The target is a restriction endonuclease from Rhodococcus.

Target sequence: MEYITTPEAAERNAAARMRELGYADARVTGRGADGGVDVVSDRAVAQVKQESYQTGRPALQRLYGARGEDRSRDLLFFSAAGYSRQAVAYAGTVGIALFTYDVLGRIAAANPVGVWSRS

Starting binder sequence: DEELVKQLEKIEEINKELLEEYGDKVSKEYLHEKKNEAVKKVIEAAEKGSLKEMKKLVKNFEKNIKSYAERQ

None of these binders has been made or assayed; their structures and binding outcomes are all predictions.

## Mutant 1: positions 33 and 39

With p.Glu33Lys/p.Val39Phe applied to the binder's second helix, predicted binding is reduced. One mutation reverses a charge and the other adds aromatic bulk. Neither the starting design nor the mutant can be placed reliably on the target, so contacts offer no explanation. The starting design is retained.

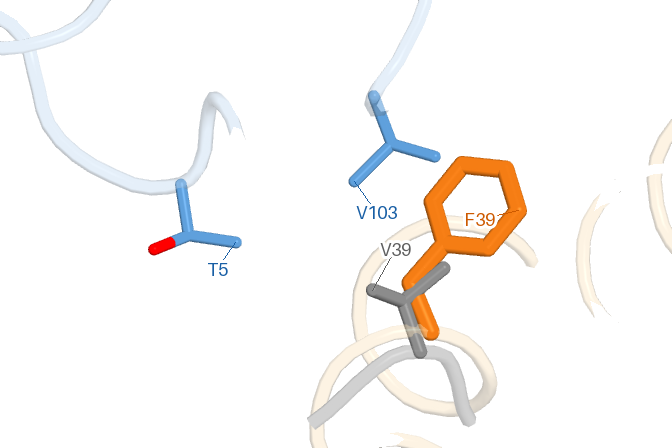
The p.Val39Phe site with target Thr5 and Val103; in all close-ups the old side chain is gray, the new one orange and the target residues blue. Throughout, dashed lines are the polar contacts of just the one model drawn; the description keeps to bonds found in a majority of the models.

## Mutant 2: position 8

If the binder carries p.Leu8Glu, it is expected to bind less strongly, and the mutation is discarded. A charge replaces a hydrophobic side chain in the first helix, but without a dependable binding mode for either design, the cause remains open.

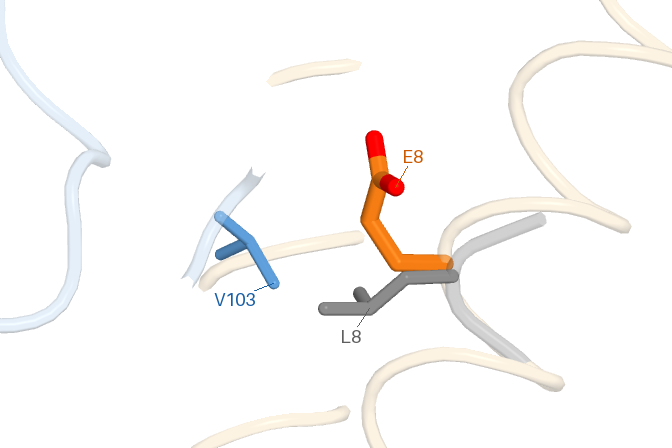
The p.Leu8Glu site with target Val103, the old binder superimposed on the new pose.

## Mutant 3: position 33

The mutation p.Glu33Asp is likely to make little difference to predicted binding. The shorter acid forms a hydrogen bond to target Ser52, whereas Glu33 has no reliable placement. That bond brings no evident advantage here, and the starting design stays.

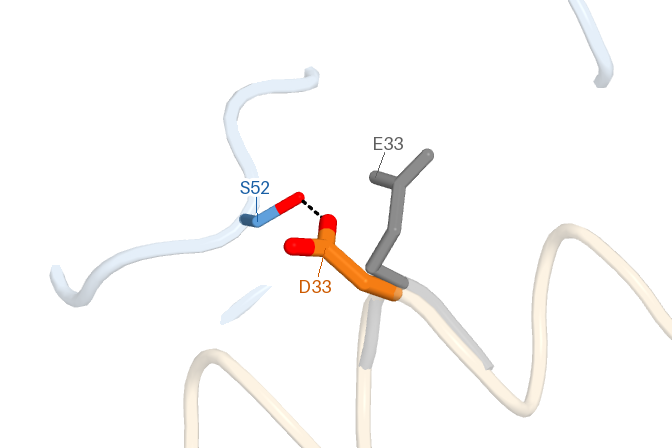
The p.Glu33Asp site with target Ser52.

## Mutant 4: position 32

The mutation p.His32Gln renders the binder far more potent in modelled binding. Where the starting design has no settled interface, Gln32 in the second helix rests against target Ser52. A flexible, neutral amide may suit this polar loop residue better than an imidazole ring does. This mutant becomes the best design so far.

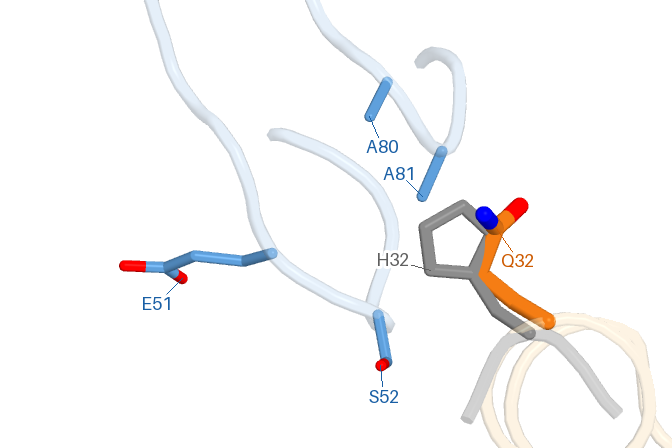
The p.His32Gln site with target Glu51, Ser52, Ala80 and Ala81.

## Mutant 5: position 5

The p.Val5His variant is predicted to associate with the target more readily than the best design so far. In the first helix, Val5 lies against target Tyr3, whereas His5 meets target Met1 and Leu104. The ring's longer reach may outweigh binder Leu8's loss of contact with target Val103 and Leu104. His5 is carried forward alongside Gln32.

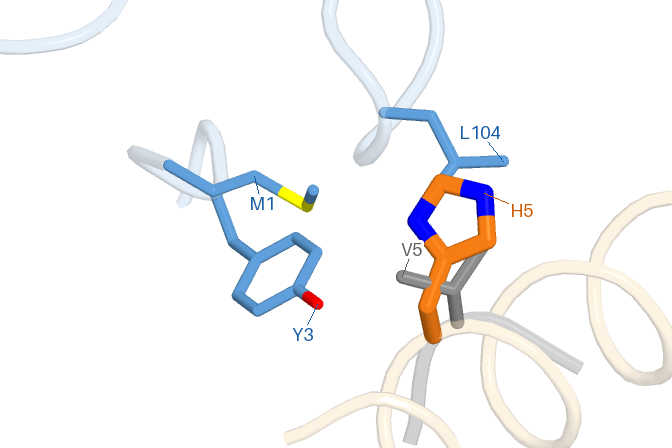
The p.Val5His site with target Met1, Tyr3 and Leu104.

## Mutant 6: position 39

With p.Val39Met applied, computed binding is greatly reduced. Binder Val39 sits against target Val103, but the mutant has no reliable binding mode. Since both side chains are hydrophobic, the site probably depends on the compact shape of valine, which is kept.

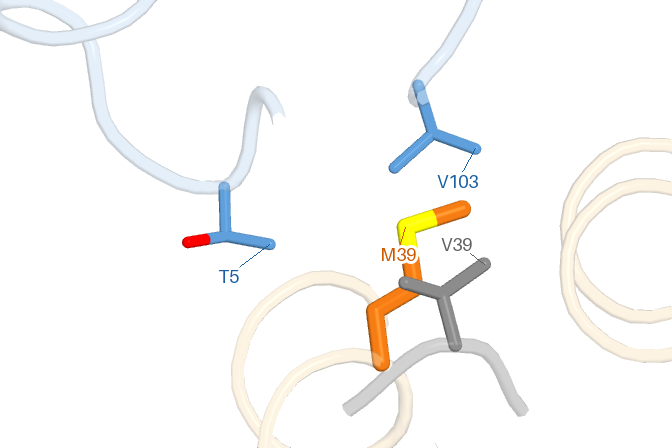
The p.Val39Met site with target Thr5 and Val103.

## Mutant 7: position 12

If p.Glu12Val is introduced, the binder is expected to bind far less strongly. Glu12 fits against target Asp102 and Val103 and hydrogen-bonds to the Val103 backbone. Valine only grazes these residues and target Arg106, while binder Glu33 and Val39 lose contact with target Ser52 and Val103, respectively. Glutamate stays, its reach and hydrogen bond apparently worth more than relief from the like charge of Asp102.

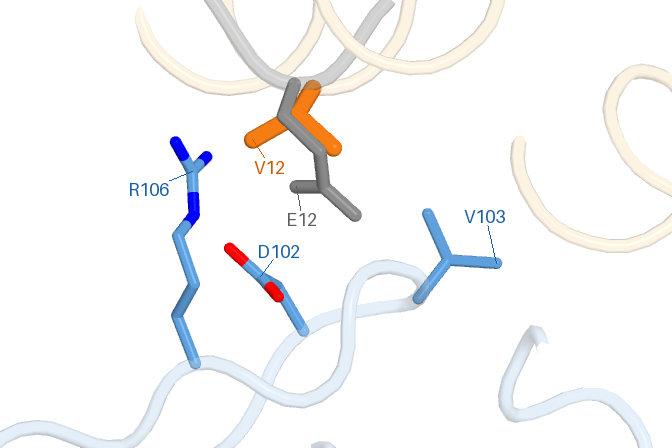
The p.Glu12Val site with target Asp102, Val103 and Arg106.

## Mutant 8: position 32

The mutation p.Gln32Gly is a likely setback for predicted binding and is not adopted. Close contact with target Ser52 becomes marginal, and binder Glu33 also parts from that serine. Glycine has no side chain to fill the space and may also loosen the helix.

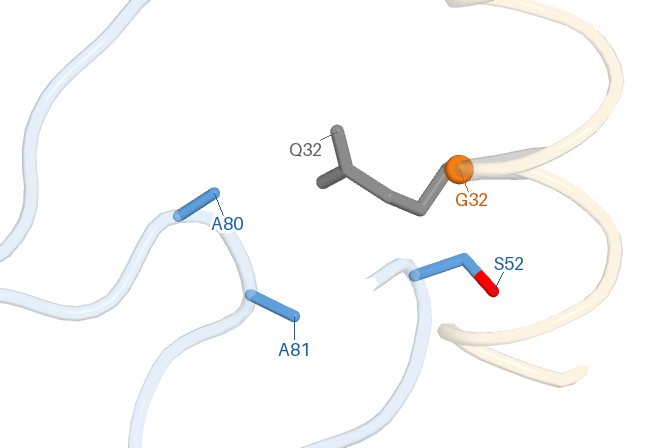
The p.Gln32Gly site with target Ser52, Ala80 and Ala81.

## Mutant 9: positions 29 and 32

The pair p.Glu29Ser/p.Gln32Lys renders the binder much less potent in modelled binding and is set aside. Ser29 only brushes target Ser52 and Tyr53, against which Glu29 rests. Lys32 keeps the Ser52 contact and reaches target Ala80, hydrogen-bonding to its backbone, but binder Glu33 loses Ser52. This mutant alone cannot divide the loss between the two mutations.

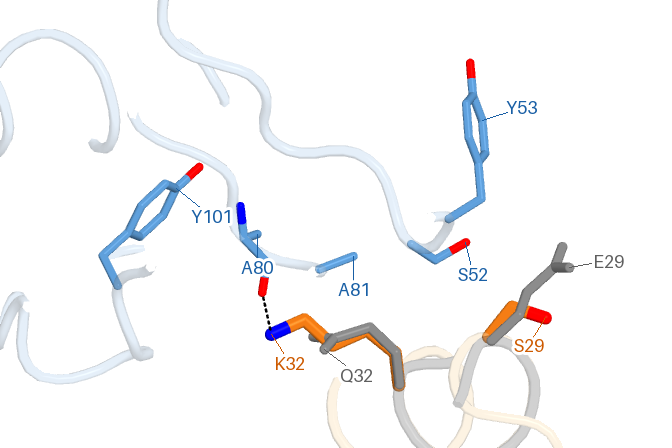
The p.Glu29Ser/p.Gln32Lys sites with target Ser52, Tyr53, Ala80, Ala81 and Tyr101.

## Mutant 10: position 36

The p.Asn36Pro variant is predicted to associate far less readily than the best design so far. Asn36 touches target Ser52 only lightly, and proline makes no persistent contact. The large effect more plausibly reflects distortion of the second helix, consistent with binder Glu33 losing Ser52. Asparagine is retained.

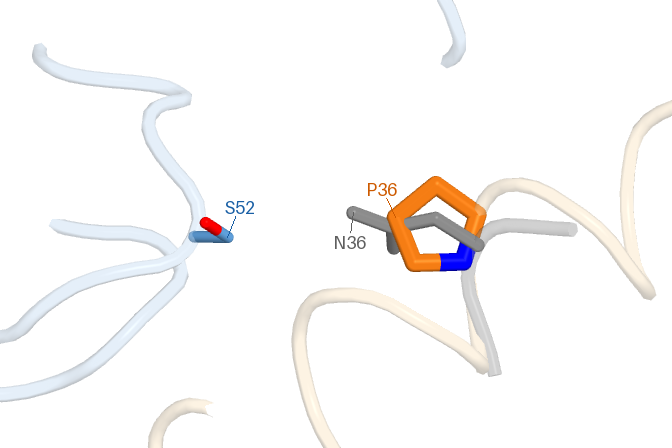
The p.Asn36Pro site with target Ser52.

## Mutant 11: positions 8 and 9

With p.Leu8Phe/p.Glu9Ser applied, predicted binding falls sharply, and neither mutation is kept. Phe8 preserves leucine's contact with target Tyr3 and adds target Val103; the binder's Asp1 gains a backbone hydrogen bond with Tyr3, and its Ile43 meets target Thr5. However, Ser9 gives up glutamate's salt bridge to target Arg106 and most of its contact with target Leu104, and binder Glu33 leaves target Ser52. The lost charge pair is a plausible cause, though it is not isolated.

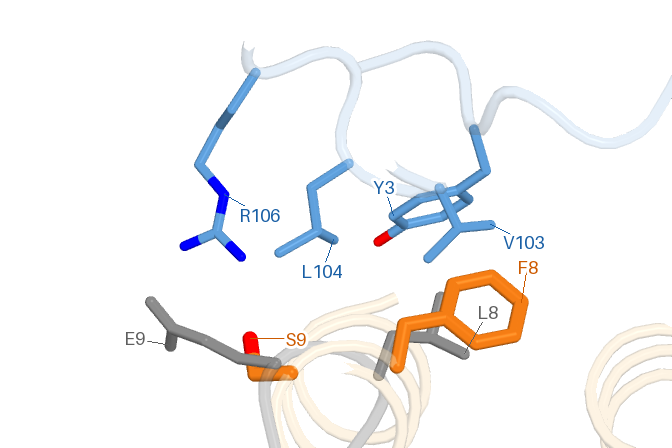
The p.Leu8Phe/p.Glu9Ser sites with target Tyr3, Val103, Leu104 and Arg106.

## Mutant 12: position 29

If the binder receives p.Glu29Ser alone, it is expected to bind less strongly. Glutamate's packing against target Ser52 and Tyr53 gives way to glancing contacts with these residues and Gln54, and binder Glu33 loses Ser52. Serine seems too short to cover this loop, so Glu29 remains.

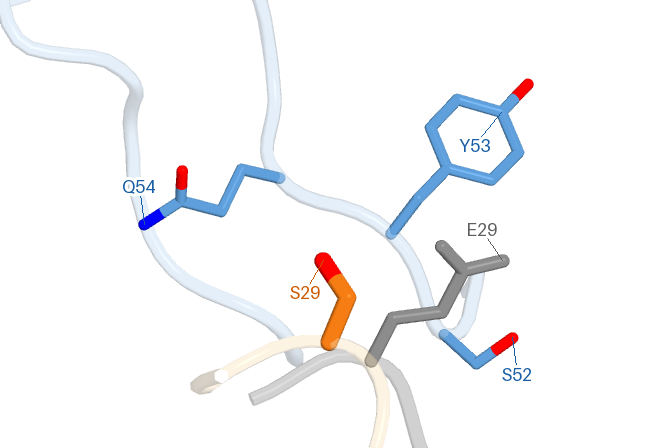
The p.Glu29Ser site with target Ser52, Tyr53 and Gln54.

## Mutant 13: positions 4 and 8

The pair p.Leu4Glu/p.Leu8Tyr is predicted to be a major setback and is discarded. Leu4 lies against target Tyr3, whereas Glu4 finds no lasting partner. Tyr8 keeps Tyr3 and adds target Thr5 and Val103, and binder Ile43 also reaches Thr5. Elsewhere, binder Glu9 loses its salt bridge to target Arg106, and binder Glu29 and Glu33 part from target Tyr53 and Ser52, respectively. Either the lost hydrophobic contact or the larger ring could shift the binder.

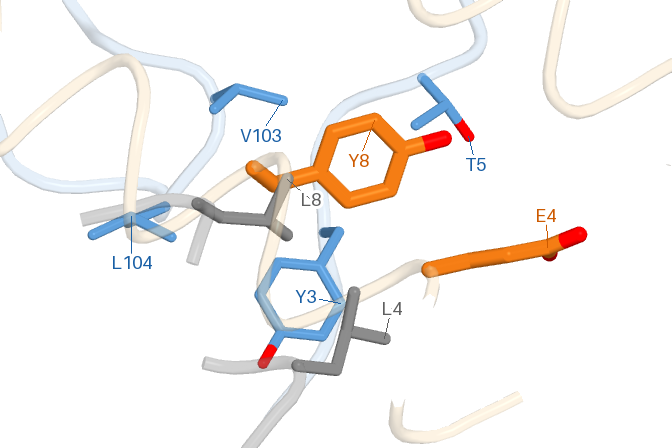
The p.Leu4Glu/p.Leu8Tyr sites with target Tyr3, Thr5, Val103 and Leu104.

## Mutant 14: positions 5 and 29

The pair p.His5Glu/p.Glu29Lys renders computed binding much weaker and is not carried forward. Glu5 retains histidine's contact with target Met1 but loses target Leu104, while Lys29 meets target Ser52 and Tyr53 as glutamate does. An acid may suit the hydrophobic surface at position 5 poorly, although the charge reversal at position 29 could also contribute.

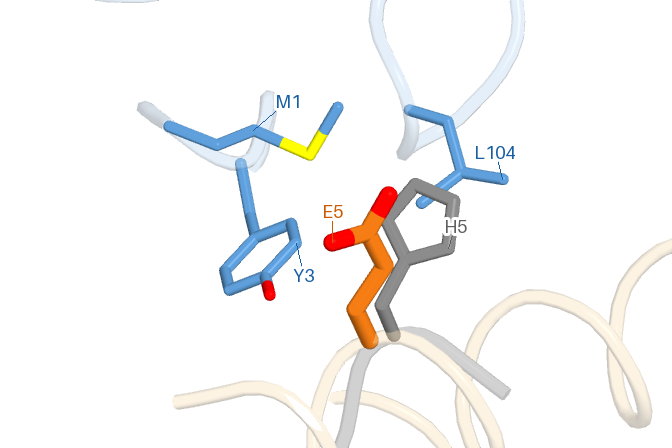
The p.His5Glu site with target Met1, Tyr3 and Leu104.

## Mutant 15: position 1

The p.Asp1Gln variant is predicted to associate about as readily as the best design so far. Both side chains merely skim target Tyr3 from the binder's terminal loop, suggesting that this position contributes little. Asp1 stays.

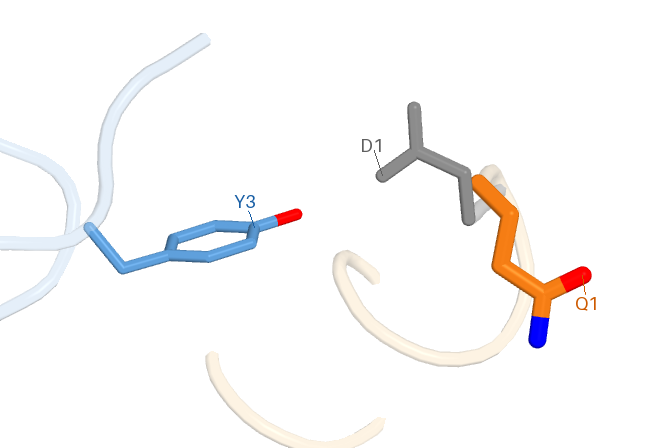
The p.Asp1Gln site with target Tyr3.

## Mutant 16: position 32

With p.Gln32Lys applied alone, modelled binding is greatly reduced. Lysine again keeps target Ser52 and adds packing and a backbone hydrogen bond at target Ala80, while binder Glu33 loses Ser52. This mutation thus suffices for a large loss without p.Glu29Ser. Its length or charge may disturb how the helix sits, and Gln32 is retained.

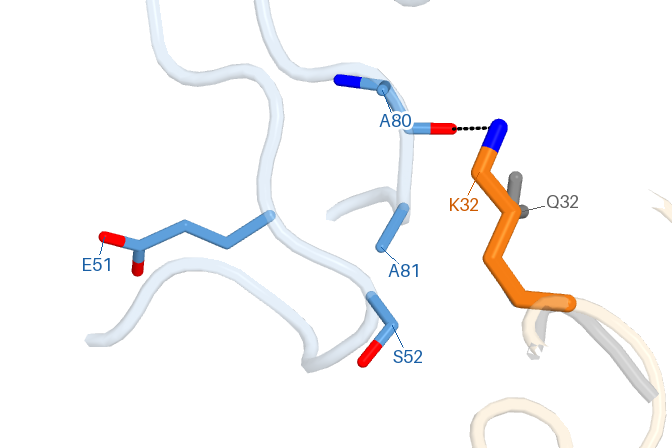
The p.Gln32Lys site with target Glu51, Ser52, Ala80 and Ala81.

## Mutant 17: positions 29 and 33

If the binder carries p.Glu29Met/p.Glu33Asn, it is expected to bind less strongly. Met29 preserves the packing against target Ser52 and Tyr53, and Asn33 exchanges packing for a hydrogen bond to Ser52. These contacts do not explain the decline, though the removal of two negative charges may matter. Neither mutation is kept.

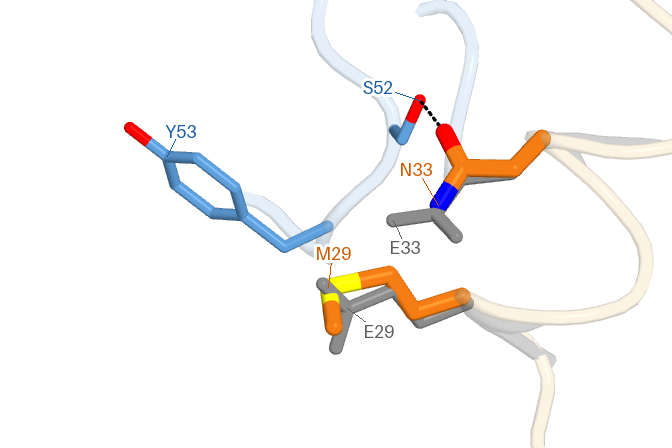
The p.Glu29Met/p.Glu33Asn sites with target Ser52 and Tyr53.

## Mutant 18: positions 28 and 33

The pair p.Lys28Val/p.Glu33Asp is a likely improvement in predicted binding. Val28 settles against target Gln54, which lysine scarcely contacts, and Asp33 hydrogen-bonds to target Ser52 where glutamate only rests against it. Shorter side chains may fit this loop more closely. Neither mutation can take sole credit, since p.Glu33Asp alone is neutral in the starting design and p.Lys28Val is not examined separately. Both join His5 and Gln32 in the best design so far.

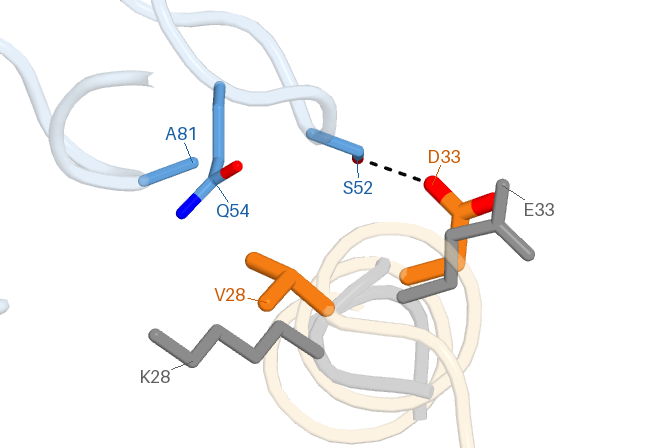
The p.Lys28Val/p.Glu33Asp sites with target Ser52, Gln54 and Ala81.

## Mutant 19: positions 5 and 32

The p.His5Val/p.Gln32His variant, which restores two starting residues, is predicted to associate less readily than the best design so far. Position 5 trades target Leu104 for Tyr3, and binder Leu8 gains target Val103. His32 keeps glutamine's contacts with target Ser52 and Ala81 and adds Ala80. The contacts give no clear cause, but the decline agrees with the earlier separate gains from His5 and Gln32, which both remain.

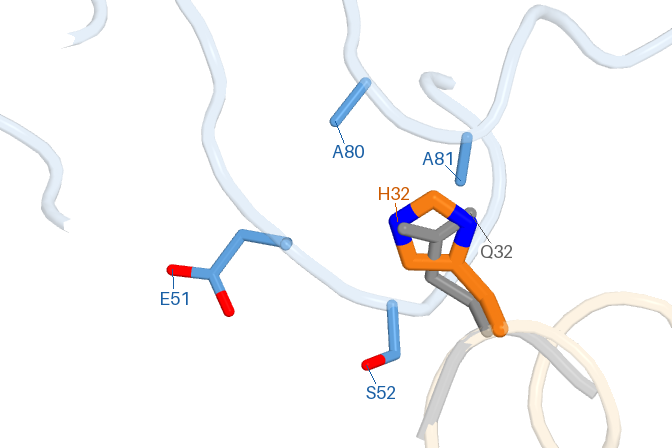
The p.Gln32His site with target Glu51, Ser52, Ala80 and Ala81.

## The resulting design and the target's preferences

The best design overall is mutant 18, which carries p.Val5His/p.Lys28Val/p.His32Gln/p.Glu33Asp relative to the start. It is predicted to bind far better than the starting design, and its interface is modelled with confidence.

Final binder sequence: DEELHKQLEKIEEINKELLEEYGDKVSVEYLQDKKNEAVKKVIEAAEKGSLKEMKKLVKNFEKNIKSYAERQ

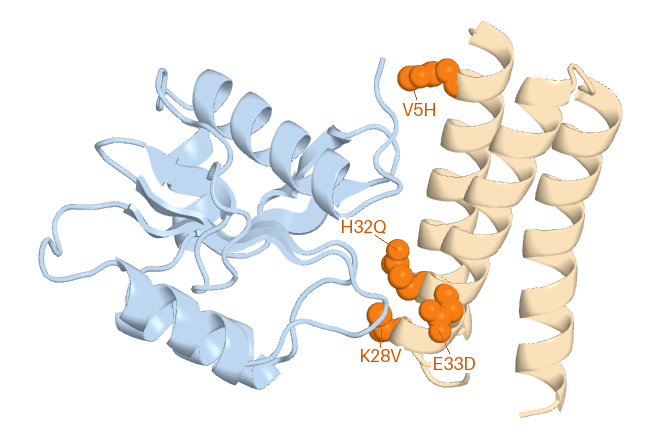
The whole final complex, with the target in pale blue, the binder in pale orange and the side chains that differ from the start as orange spheres.

The predictions favor a binder that engages two regions formed mostly by target loops. At the more hydrophobic one, binder Leu4 and Leu8 cover target Tyr3, binder His5 and Leu8 meet target Leu104, and the compact binder Val39 fits against target Val103. Long acidic side chains border this patch: binder Glu9 pairs with target Arg106, and binder Glu12 hydrogen-bonds to the Val103 backbone despite the nearby target Asp102.

At the polar target loop from Ser52 to Gln54, the predictions favor glutamate at binder position 29 and neutral glutamine at 32, which fares better than histidine, glycine or lysine. They also favor, as a pair, a small hydrophobic valine at 28 and a short, hydrogen-bonding aspartate at 33.

On the same computed evidence, a binder should avoid proline at 36, methionine at 39, valine at 12, serine at 29 and glutamate at 8. Aromatic rings at 8, acids at 4 or 5 and serine at 9 are also suspect, although they appear only in paired mutations. Several mutants gain contacts yet lose predicted affinity, so the predictions favor side chains that fit locally while leaving both helices seated on the target.